Student: The target is methylated-DNA--[protein]-cysteine S-methyltransferase from Alphaproteobacteria: MSQNNNNYAAGFDTPLGRMILLAEDTSTENKKATSMQLIGLGFAGIKMNDEAVIADLSRQLGCQNVLSNPEKLRPLATQILDQPHKVPVSLRGTNFQKKVWRRLMEIPTGTTTTYGKISDNLQSAPRAVGTAVGKNPISLLVPCHRVIGSTGHLHGYRWGLDIKKSLLAAEGAPVSVAL

The starting nanobody is: EVQLVESGGGLVQPGGSLRLSCAASGRTFGINYMAWYRQAPGKGRELVAGITKNREAIYADSVKGRFTISRDNAKNTLYLQMNSLRPEDTAVYYCAAFEPRSRYGSGYGMNVRAYWGQGTLVTVSS

Predicted structure:
């Protein structure tokens, strides 16, 4: 049975960048506002504005009729910054994608790993791992920014390499990687 | 617990220069990364330049070669030297600082505390 829940989106300025949230309200039983579940998190900037980020995430997640509501999402945005481990999330993707994303969540803050090490761990091809990493719908909380190339190159980031560099620097990870 | 105060903004003609300062005070021991961000009207904040405690600098492509970030660790002060200014550099410039949270987290999420300044306006106009 599918749920007829509302989807909400909003952007928030943070020291890490303009954070764009996409969340689903599952309170079909008149529950408290804490029934919001985060389904997408991206960053707007020069590469993509707020609307473009929302559209990109919505397309991937199959969301229709996304409503703009910053006030409804502000508690979630605050929680992401202050207590990220308590944020209610719903990871949506294929079984393989979710295996990759769950493995990313084990990479400690301030460290990095490589696409090859992940692919060896999952007994999968590096290209398949790279594609799944790039499709991560909940940036920041699922730390795809901590995955780099075997030579230390950052390669890409869904929302732009400048954001990836700043996240790594804020975490104390090496940012002076070879070009 | 960390306070950041920016200064040095103002009106300048294209091709001119400005030097921004950000004084950090309070419990600054744990700060491992400081950065300048800017926000033009109607746009989100964007990274301009960042610098680690080991003085490793990163720059947005739009400012490379024109802007220089530096820090004075003895004074806990961050600087941005802005040369060859263009009208598109017009924005409010914000100082940011990052420190590890007192409680170490798992790999899930980003376990740093971030501080913002109130911003300083730079207008580049004829």
């Amino acid at each position: 049975m599918s749920q007829n829940n509302n989807n909400y989106a909003a952007g928030f300025d943070t020291p890490l960048g303009r954070m764009i949230l996409l969340a689903e309200d599952t309170s079909t039983e008149n529950k408290k506002a804490t029934s919001m579940q985060l389904i997408g998190l991206g960053f707007a900037g020069i590469k993509m504005n707020d609307e473009a980020v929302i559209a990109d995430l919505s397309r991937q997640l199959g969301c229709q009729n996304v409503l703009s509501n910053p006030e409804k999402l502000r508690p979630l945005a605050t929680q992401i910054l202050d207590q990220p481990h308590k944020v209610p999330v719903s990871l949506r993707g294929t079984n393989f994608q979710k295996k990759v994303w769950r493995r990313l969540m084990e990479i400690p803050t301030g460290t990095t790993t490589t696409y090859g090490k992940i692919s060896d761990n999952l007994q999968s091809a590096p290209r398949a791992v790279g594609t799944a990493v790039g499709k991560n719908p909940i940036s920041l909380l699922v730390p795809c920014h901590r995955v780099i190339g075997s030579t230390g190159h950052l390669h890409g980031y869904r929302w732009g390499l400048d954001i990836k560099k700043s996240l790594l620097a804020a975490e104390g990870a090496p940012v002076s990687v070879a070009l | 617990e960390v306070q950041l105060v920016e200064s040095g903004g103002g009106l300048v003609q294209p091709g001119g220069s400005l030097r921004l300062s950000c004084a950090a005070s309070g419990r600054t021991f744990g700060i491992n990364y400081m950065a300048w961000y800017r926000q033009a009207p109607g746009k989100g904040r964007e990274l301009v330049a960042g610098i680690t405690k080991n003085r490793e600098a990163i720059y947005a492509d739009s400012v490379k070669g024109r802007f220089t970030i530096s820090r004075d660790n003895a004074k806990n002060t961050l600087y941005l030297q802005m040369n060859s200014l263009r009208p598109e550099d017009t924005a409010v410039y914000y100082c940011a600082a990052f420190e590890p949270r007192s409680r170490y987290g798992s790999g899930y999420g980003m376990n740093v505390r971030a501080y913002w300044g109130q911003g300083t306006l730079v207008t580049v106009s004829s």

Tutor: All structures and outcomes here are computed predictions, untested by experiment.

Student: Numbering each chain sequentially, what about phenylalanine in place of the binder's Tyr33 and valine in place of Ala96? Tyr33, in CDR1, rests on target Ser166, Ala169 and Ala170; Ala96 has no steady contact.

Tutor: The modelled interaction gets weaker, so the start remains the current lead. No reliable binding geometry emerges to show which mutation is responsible.

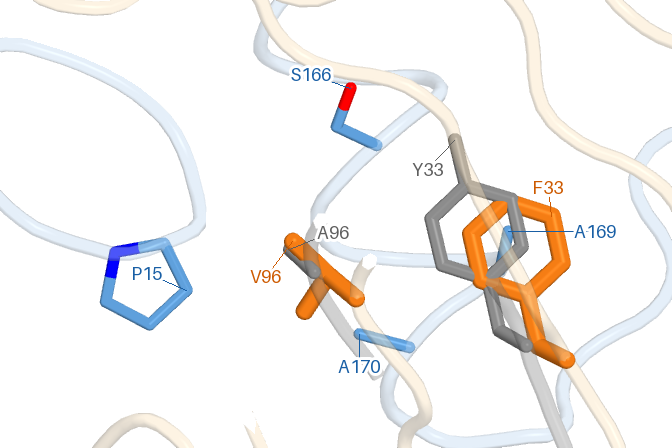
Phenylalanine in place of Tyr33 and valine in place of Ala96, with old side chains gray, new ones orange, and target Pro15, Ser166, Ala169 and Ala170 blue. The close-ups each come from a single predicted structure, whose polar contacts are dashed; the discussion ignores those that don't recur across predictions.

Student: And tyrosine in place of Ile58, with valine in place of Met110? Ile58, in CDR2, touches target Lys165. Met110, in CDR3, sits among target Leu16, Leu140, Leu167, Ala170 and Glu171.

Tutor: That pair is expected to reduce affinity. The binder's placement is uncertain, but short, branched valine may underfill that largely hydrophobic pocket.

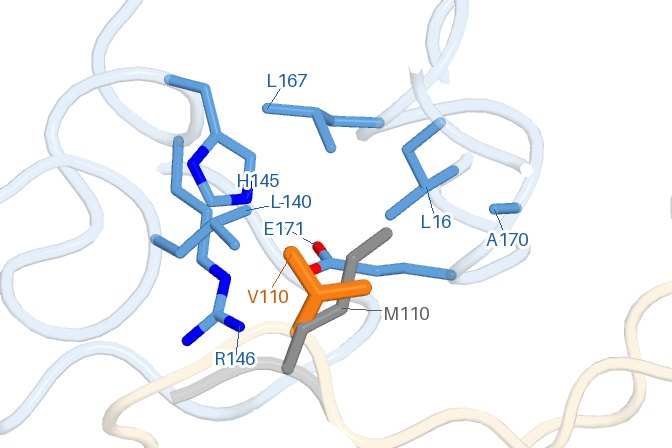
Valine in place of Met110, near target Leu16, Leu140 and Leu167.

Student: Take lysine in place of Ala96, threonine in place of both Phe98 and Ser106, and phenylalanine in place of Tyr108, all in CDR3. Phe98 covers target Pro15, Leu16 and Ala170, and Ser106 grazes target Thr109. Tyr108 meets target Pro84, His85, Met105 and Leu141, with a backbone hydrogen bond to Met105.

Tutor: This variant is predicted to bind far more weakly, with no dependable arrangement. Losing the ring at 98 is one plausible cause.

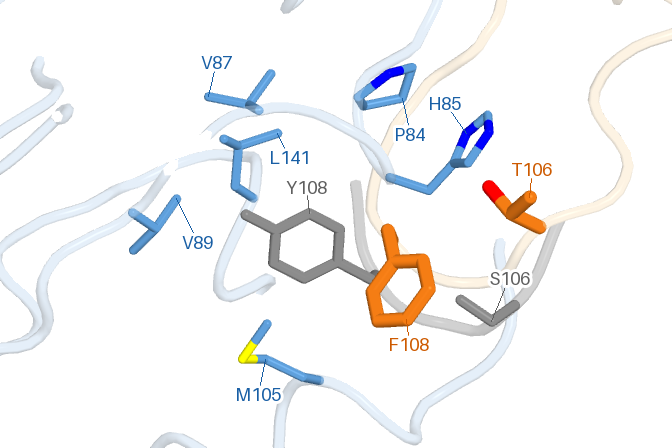
Phenylalanine in place of Tyr108 and threonine in place of Ser106, with target Pro84, His85, Met105 and Leu141.

Student: What of leucine in place of Ile58, glutamate in place of Phe98, proline in place of Tyr108, and serine in place of Ala114, which touches target Pro15?

Tutor: The calculation strongly disfavors it and cannot settle the binder's position. Glutamate may bury a charge, and proline cannot donate a backbone hydrogen bond, but neither effect is isolated here.

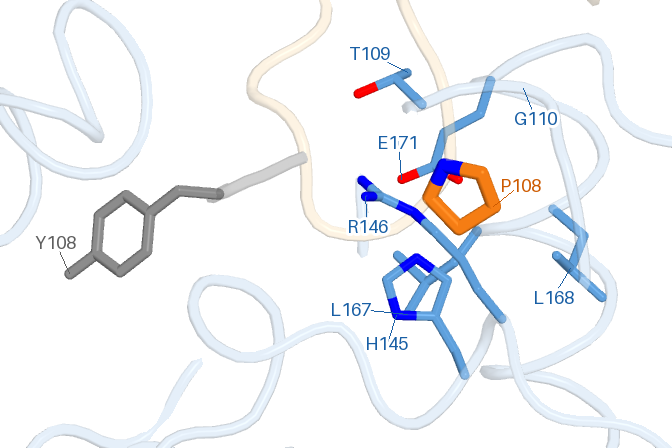
Proline in place of Tyr108, overlaid on the earlier pose, with target Thr109, His145 and Arg146.

Student: How about phenylalanine in place of Met110, among the target's leucines?

Tutor: The modelled interaction gets much stronger, making this the current lead. Phe110 lies against target Leu16, Leu140, Leu167 and Glu171, and the binder's framework Tyr37 gains contact with Leu16. A rigid ring probably fills the pocket better than flexible methionine.

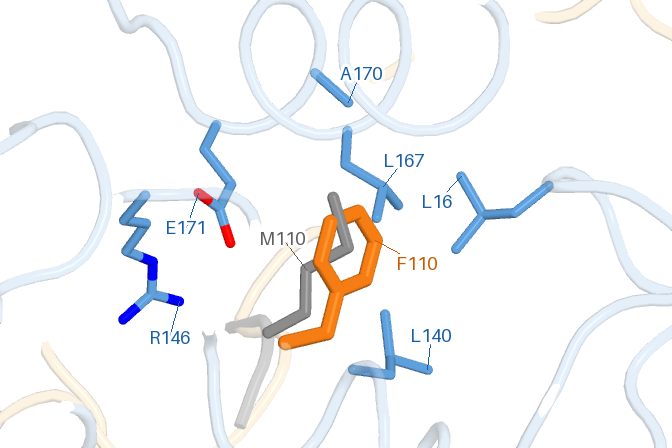
Phenylalanine in place of Met110, with target Leu16, Leu140, Leu167 and Glu171.

Student: Suppose we add serine in place of Phe29, which has no steady contact, and tyrosine in place of Phe98, over target Pro15?

Tutor: Together they are expected to enhance affinity, and both carry forward. Tyr98 keeps the ring's contacts and hydrogen-bonds to the backbone of target Pro15. That might help, although Ser29, while off the interface, could also contribute.

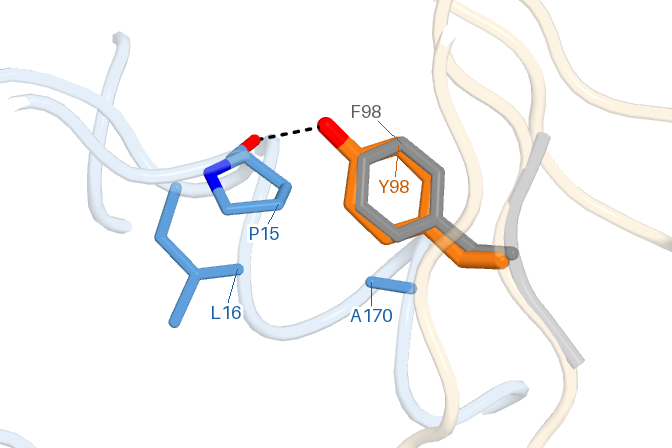
Tyrosine in place of Phe98, with target Pro15, Leu16 and Ala170.

Student: Consider phenylalanine in place of that Tyr98, arginine in place of Glu99, glycine in place of Arg103 and aspartate in place of Arg113. Arg103 brushes target Thr109; Glu99 and Arg113 lack steady contacts.

Tutor: This is predicted to bind more tightly and becomes the current lead. Position 98 loses its hydrogen bond, and the other new residues make no lasting contact. Binder Tyr37 gains a hydrogen bond to target Ser166, and Phe110 reaches target Ala170. The benefit may be indirect, through loop shape or charge.

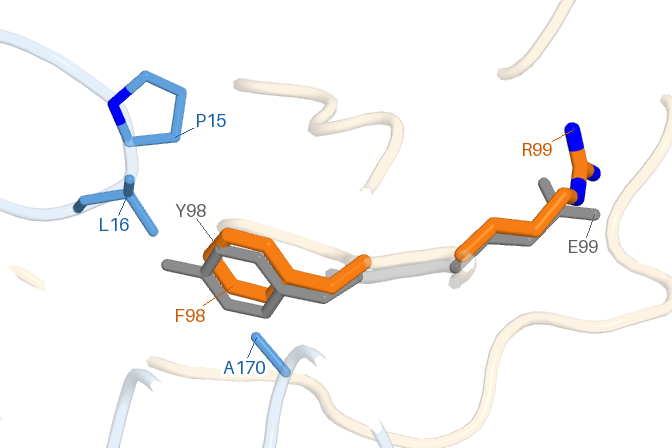
Phenylalanine in place of Tyr98 and arginine in place of Glu99, with target Pro15, Leu16 and Ala170.

Student: What about tyrosine in place of Ile58, beside target Lys165, and tryptophan in place of Gly109? That glycine's backbone hydrogen-bonds to target Leu141 and Arg146.

Tutor: A much weaker binder is expected. Tyr58 adds contact with target Leu179. Trp109 leans on target Pro84 and His85 and trades the Leu141 bond for one to Thr109, while binder Tyr108 loses its bond to target Met105. The bulk probably displaces the loop.

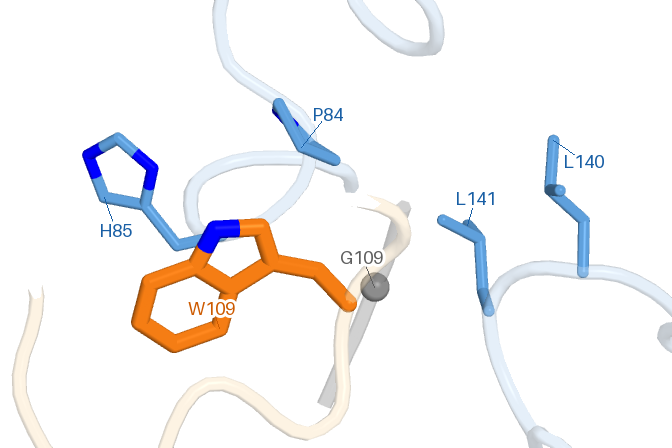
Tryptophan in place of Gly109, with target Pro84, His85, Leu140 and Leu141.

Student: And just glutamate in place of Phe98, on target Pro15, Leu16 and Ala170?

Tutor: Predicted binding is far weaker, and no trustworthy pose results. That nonpolar patch probably offers a carboxylate nothing to compensate for leaving water.

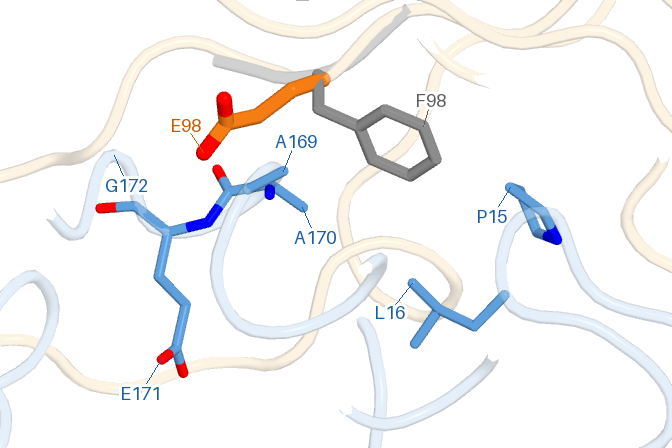
Glutamate in place of Phe98, overlaid on the earlier pose, with target Pro15, Leu16 and Ala170.

Student: Take phenylalanine in place of both Tyr104 and Tyr108, glutamate in place of Gly105, and isoleucine in place of Gly109. Tyr104 has no steady partner, Gly105 skims target Pro108, and Tyr108 and Gly109 bond to the target's backbone.

Tutor: The modelled interaction gets much weaker. The backbone bonds to target Met105 and Leu141 disappear. Phe108 touches target Met105 and Glu106, while Ile109 meets target Pro84 and His85, as tryptophan did. Crowding at 109 is again a suspect.

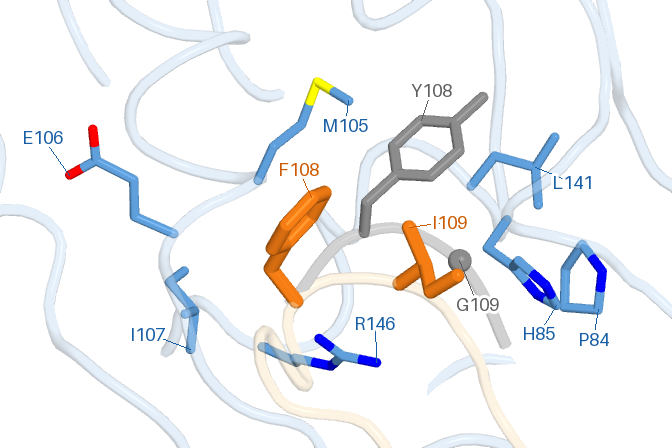
Phenylalanine in place of Tyr108 and isoleucine in place of Gly109, with target Pro84, His85, Met105 and Leu141.

Student: How does glutamine in place of Arg55 fare with aspartate in place of Ile58? Arg55 has no steady contact, and Ile58 lies along target Lys165.

Tutor: The pair is disfavored by the calculation. Asp58 forms a salt bridge with that lysine, but binder Tyr33 and Tyr37 lose their hydrogen bonds to target Ser166. The charge pairing may not repay the disturbance nearby.

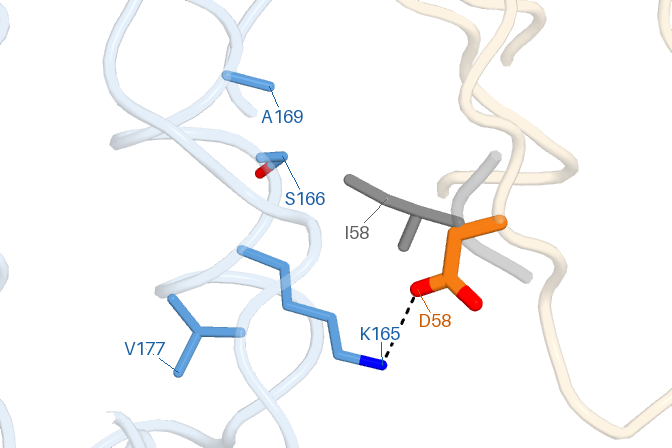
Aspartate in place of Ile58, with target Lys165 and Ser166.

Student: What about tyrosine in place of Phe98, over target Pro15, now with glycine in place of the noncontacting Tyr104?

Tutor: Predicted affinity is about unchanged, so the current lead stays. Tyr98 bonds to target Pro15 again, but Tyr37 loses its bond to target Ser166 and Phe110 leaves target Ala170. Either ring seems acceptable at 98, with no consistent advantage from the hydroxyl.

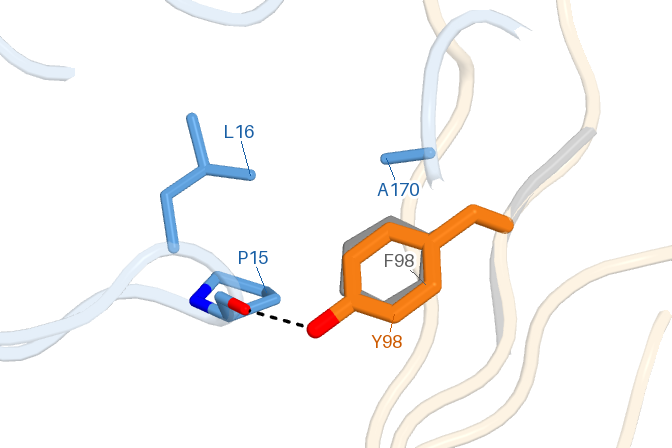
Tyrosine in place of Phe98, beside target Pro15, Leu16 and Ala170.

Student: What does tryptophan in place of Gly109 do alone, where the backbone bonds to target Leu141 and Arg146?

Tutor: It is expected to reduce affinity sharply. Trp109 presses on target Pro84, His85 and Leu141, and the loop loses its backbone bonds to Leu141 and Met105 while forming others to target Thr109. This mutation suffices for the damage, probably because glycine lets the backbone approach so closely.

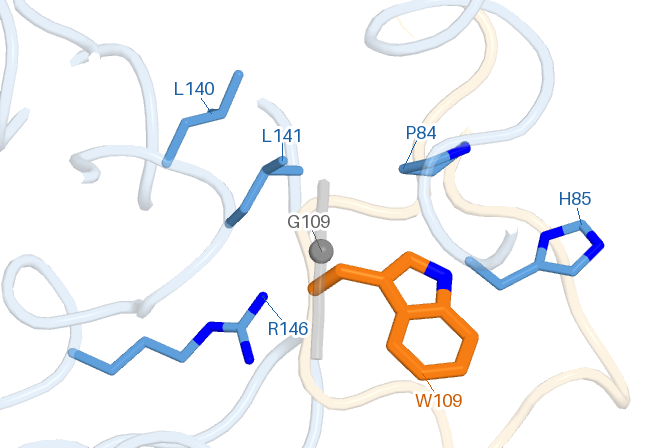
Tryptophan in place of Gly109, with target Pro84, His85, Leu141 and Arg146.

Student: Consider glutamine in place of Tyr33, tyrosine in place of Glu56, glutamine in place of Asn111 and proline in place of Val112. Tyr33 hydrogen-bonds to target Ser166, and Asn111 to target Thr109. Glu56 grazes target Val175 and Val177; Val112 touches target Ala170 and Glu171.

Tutor: That variant is predicted to bind much more weakly, and its placement is unresolved. Removing a ring or constraining CDR3 with proline could each hurt, but the effects cannot be separated.

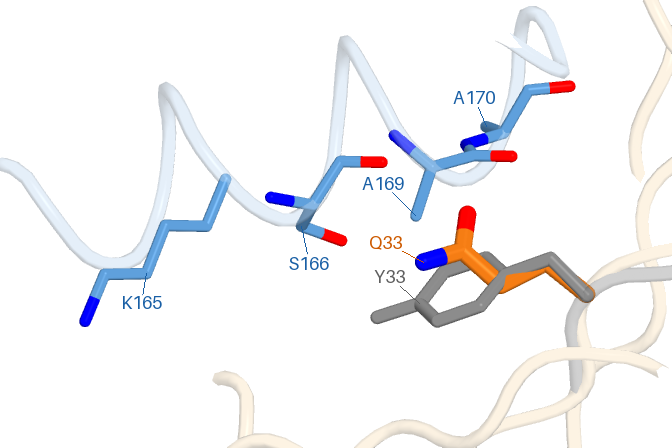
Glutamine in place of Tyr33, overlaid on the earlier pose, with target Ser166, Ala169 and Ala170.

Student: And methionine in place of Phe98, on the target's Pro15 patch?

Tutor: It is expected to be a weaker binder. Met98 touches the same residues, but Tyr37's bond to target Ser166 and Phe110's contact with target Ala170 go. Tyrosine at 98 shared those losses without an overall penalty, so the flat ring itself probably matters.

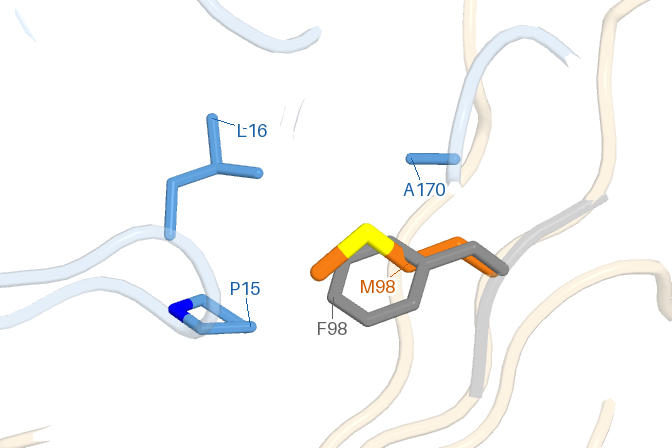
Methionine in place of Phe98, with target Pro15, Leu16 and Ala170.

Student: How about threonine in place of Ala57, which brushes target Leu179, and leucine in place of Ile58, against target Lys165?

Tutor: The modelled interaction holds about level, and neither mutation is kept. Thr57 has no steady contact, while Leu58 still meets the lysine, suggesting that a similar aliphatic side chain serves equally well.

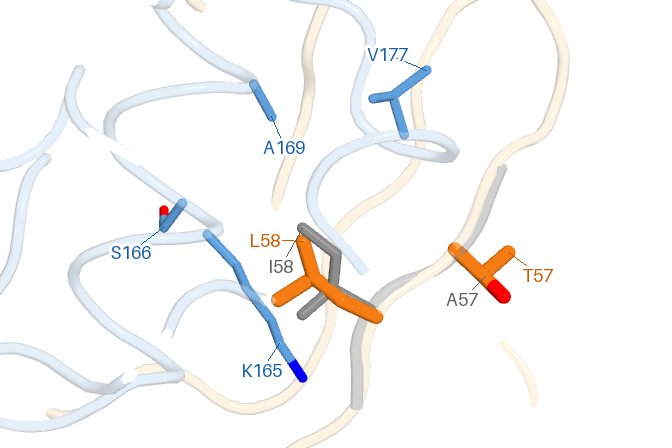
Leucine in place of Ile58 and threonine in place of Ala57, with target Lys165, Ser166, Ala169 and Val177.

Student: What about serine in place of Gly107, whose backbone hydrogen-bonds to target Arg146?

Tutor: The calculation disfavors it. Ser107 only skims target Ile107, Pro108, Thr109 and Arg146. The Arg146 bond is lost, as is binder Tyr108's backbone bond to target Met105. Glycine may permit a turn that serine adopts less easily.

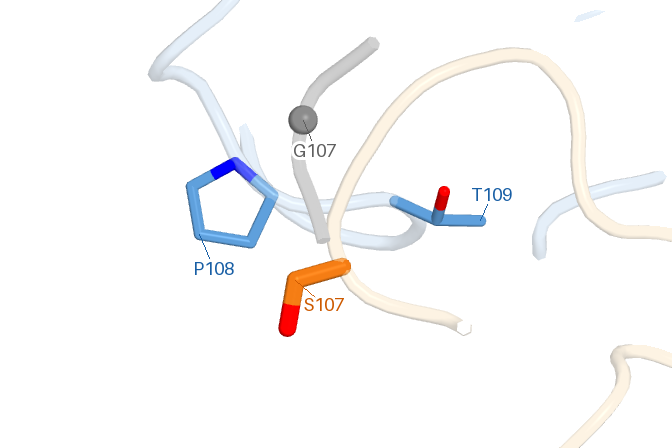
Serine in place of Gly107, with the old binder overlaid on the new pose, near target Pro108 and Thr109.

Student: Which design comes out best overall?

Tutor: The current lead, which is predicted to bind far more tightly than the start. It carries Ser29, Arg99, Gly103, Phe110 and Asp113, with phenylalanine back at 98: EVQLVESGGGLVQPGGSLRLSCAASGRTSGINYMAWYRQAPGKGRELVAGITKNREAIYADSVKGRFTISRDNAKNTLYLQMNSLRPEDTAVYYCAAFRPRSGYGSGYGFNVDAYWGQGTLVTVSS

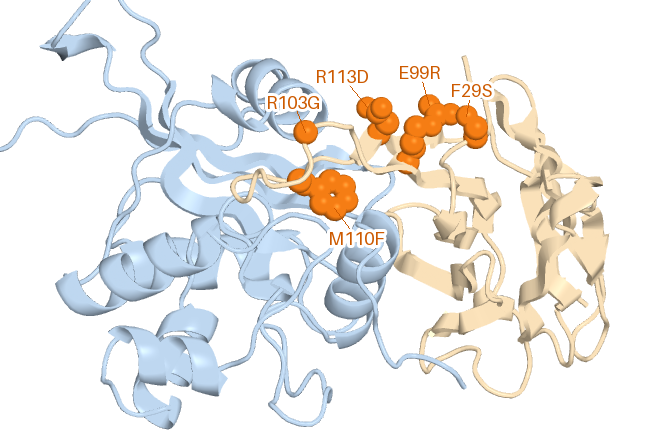
The whole final complex, with the target pale blue, the binder pale orange and side chains that differ from the start as orange spheres.

Student: So what does this target want from a binder?

Tutor: The predictions favor aromatic rings on its nonpolar surfaces: phenylalanine at binder position 110, among target Leu16, Leu140 and Leu167, and phenylalanine or tyrosine at 98, over target Pro15. They also favor glycines at 107 and 109, flanking Tyr108, so that this stretch of backbone can hydrogen-bond to target Met105, Leu141 and Arg146.

Around that core, the favored design keeps Tyr33 and Tyr37 at target Ser166, and isoleucine at 58 against target Lys165, where leucine also appears tolerated. Framework Gln39 and Arg45 hold target Asp13, and Trp116 covers target Thr14 and Pro15.

The calculations argue against a charge or a lost ring at 98, bulk at 109, and even serine at 107. Less certainly, they discourage a small side chain at 110 or a salt bridge at 58 that comes at the expense of neighboring contacts.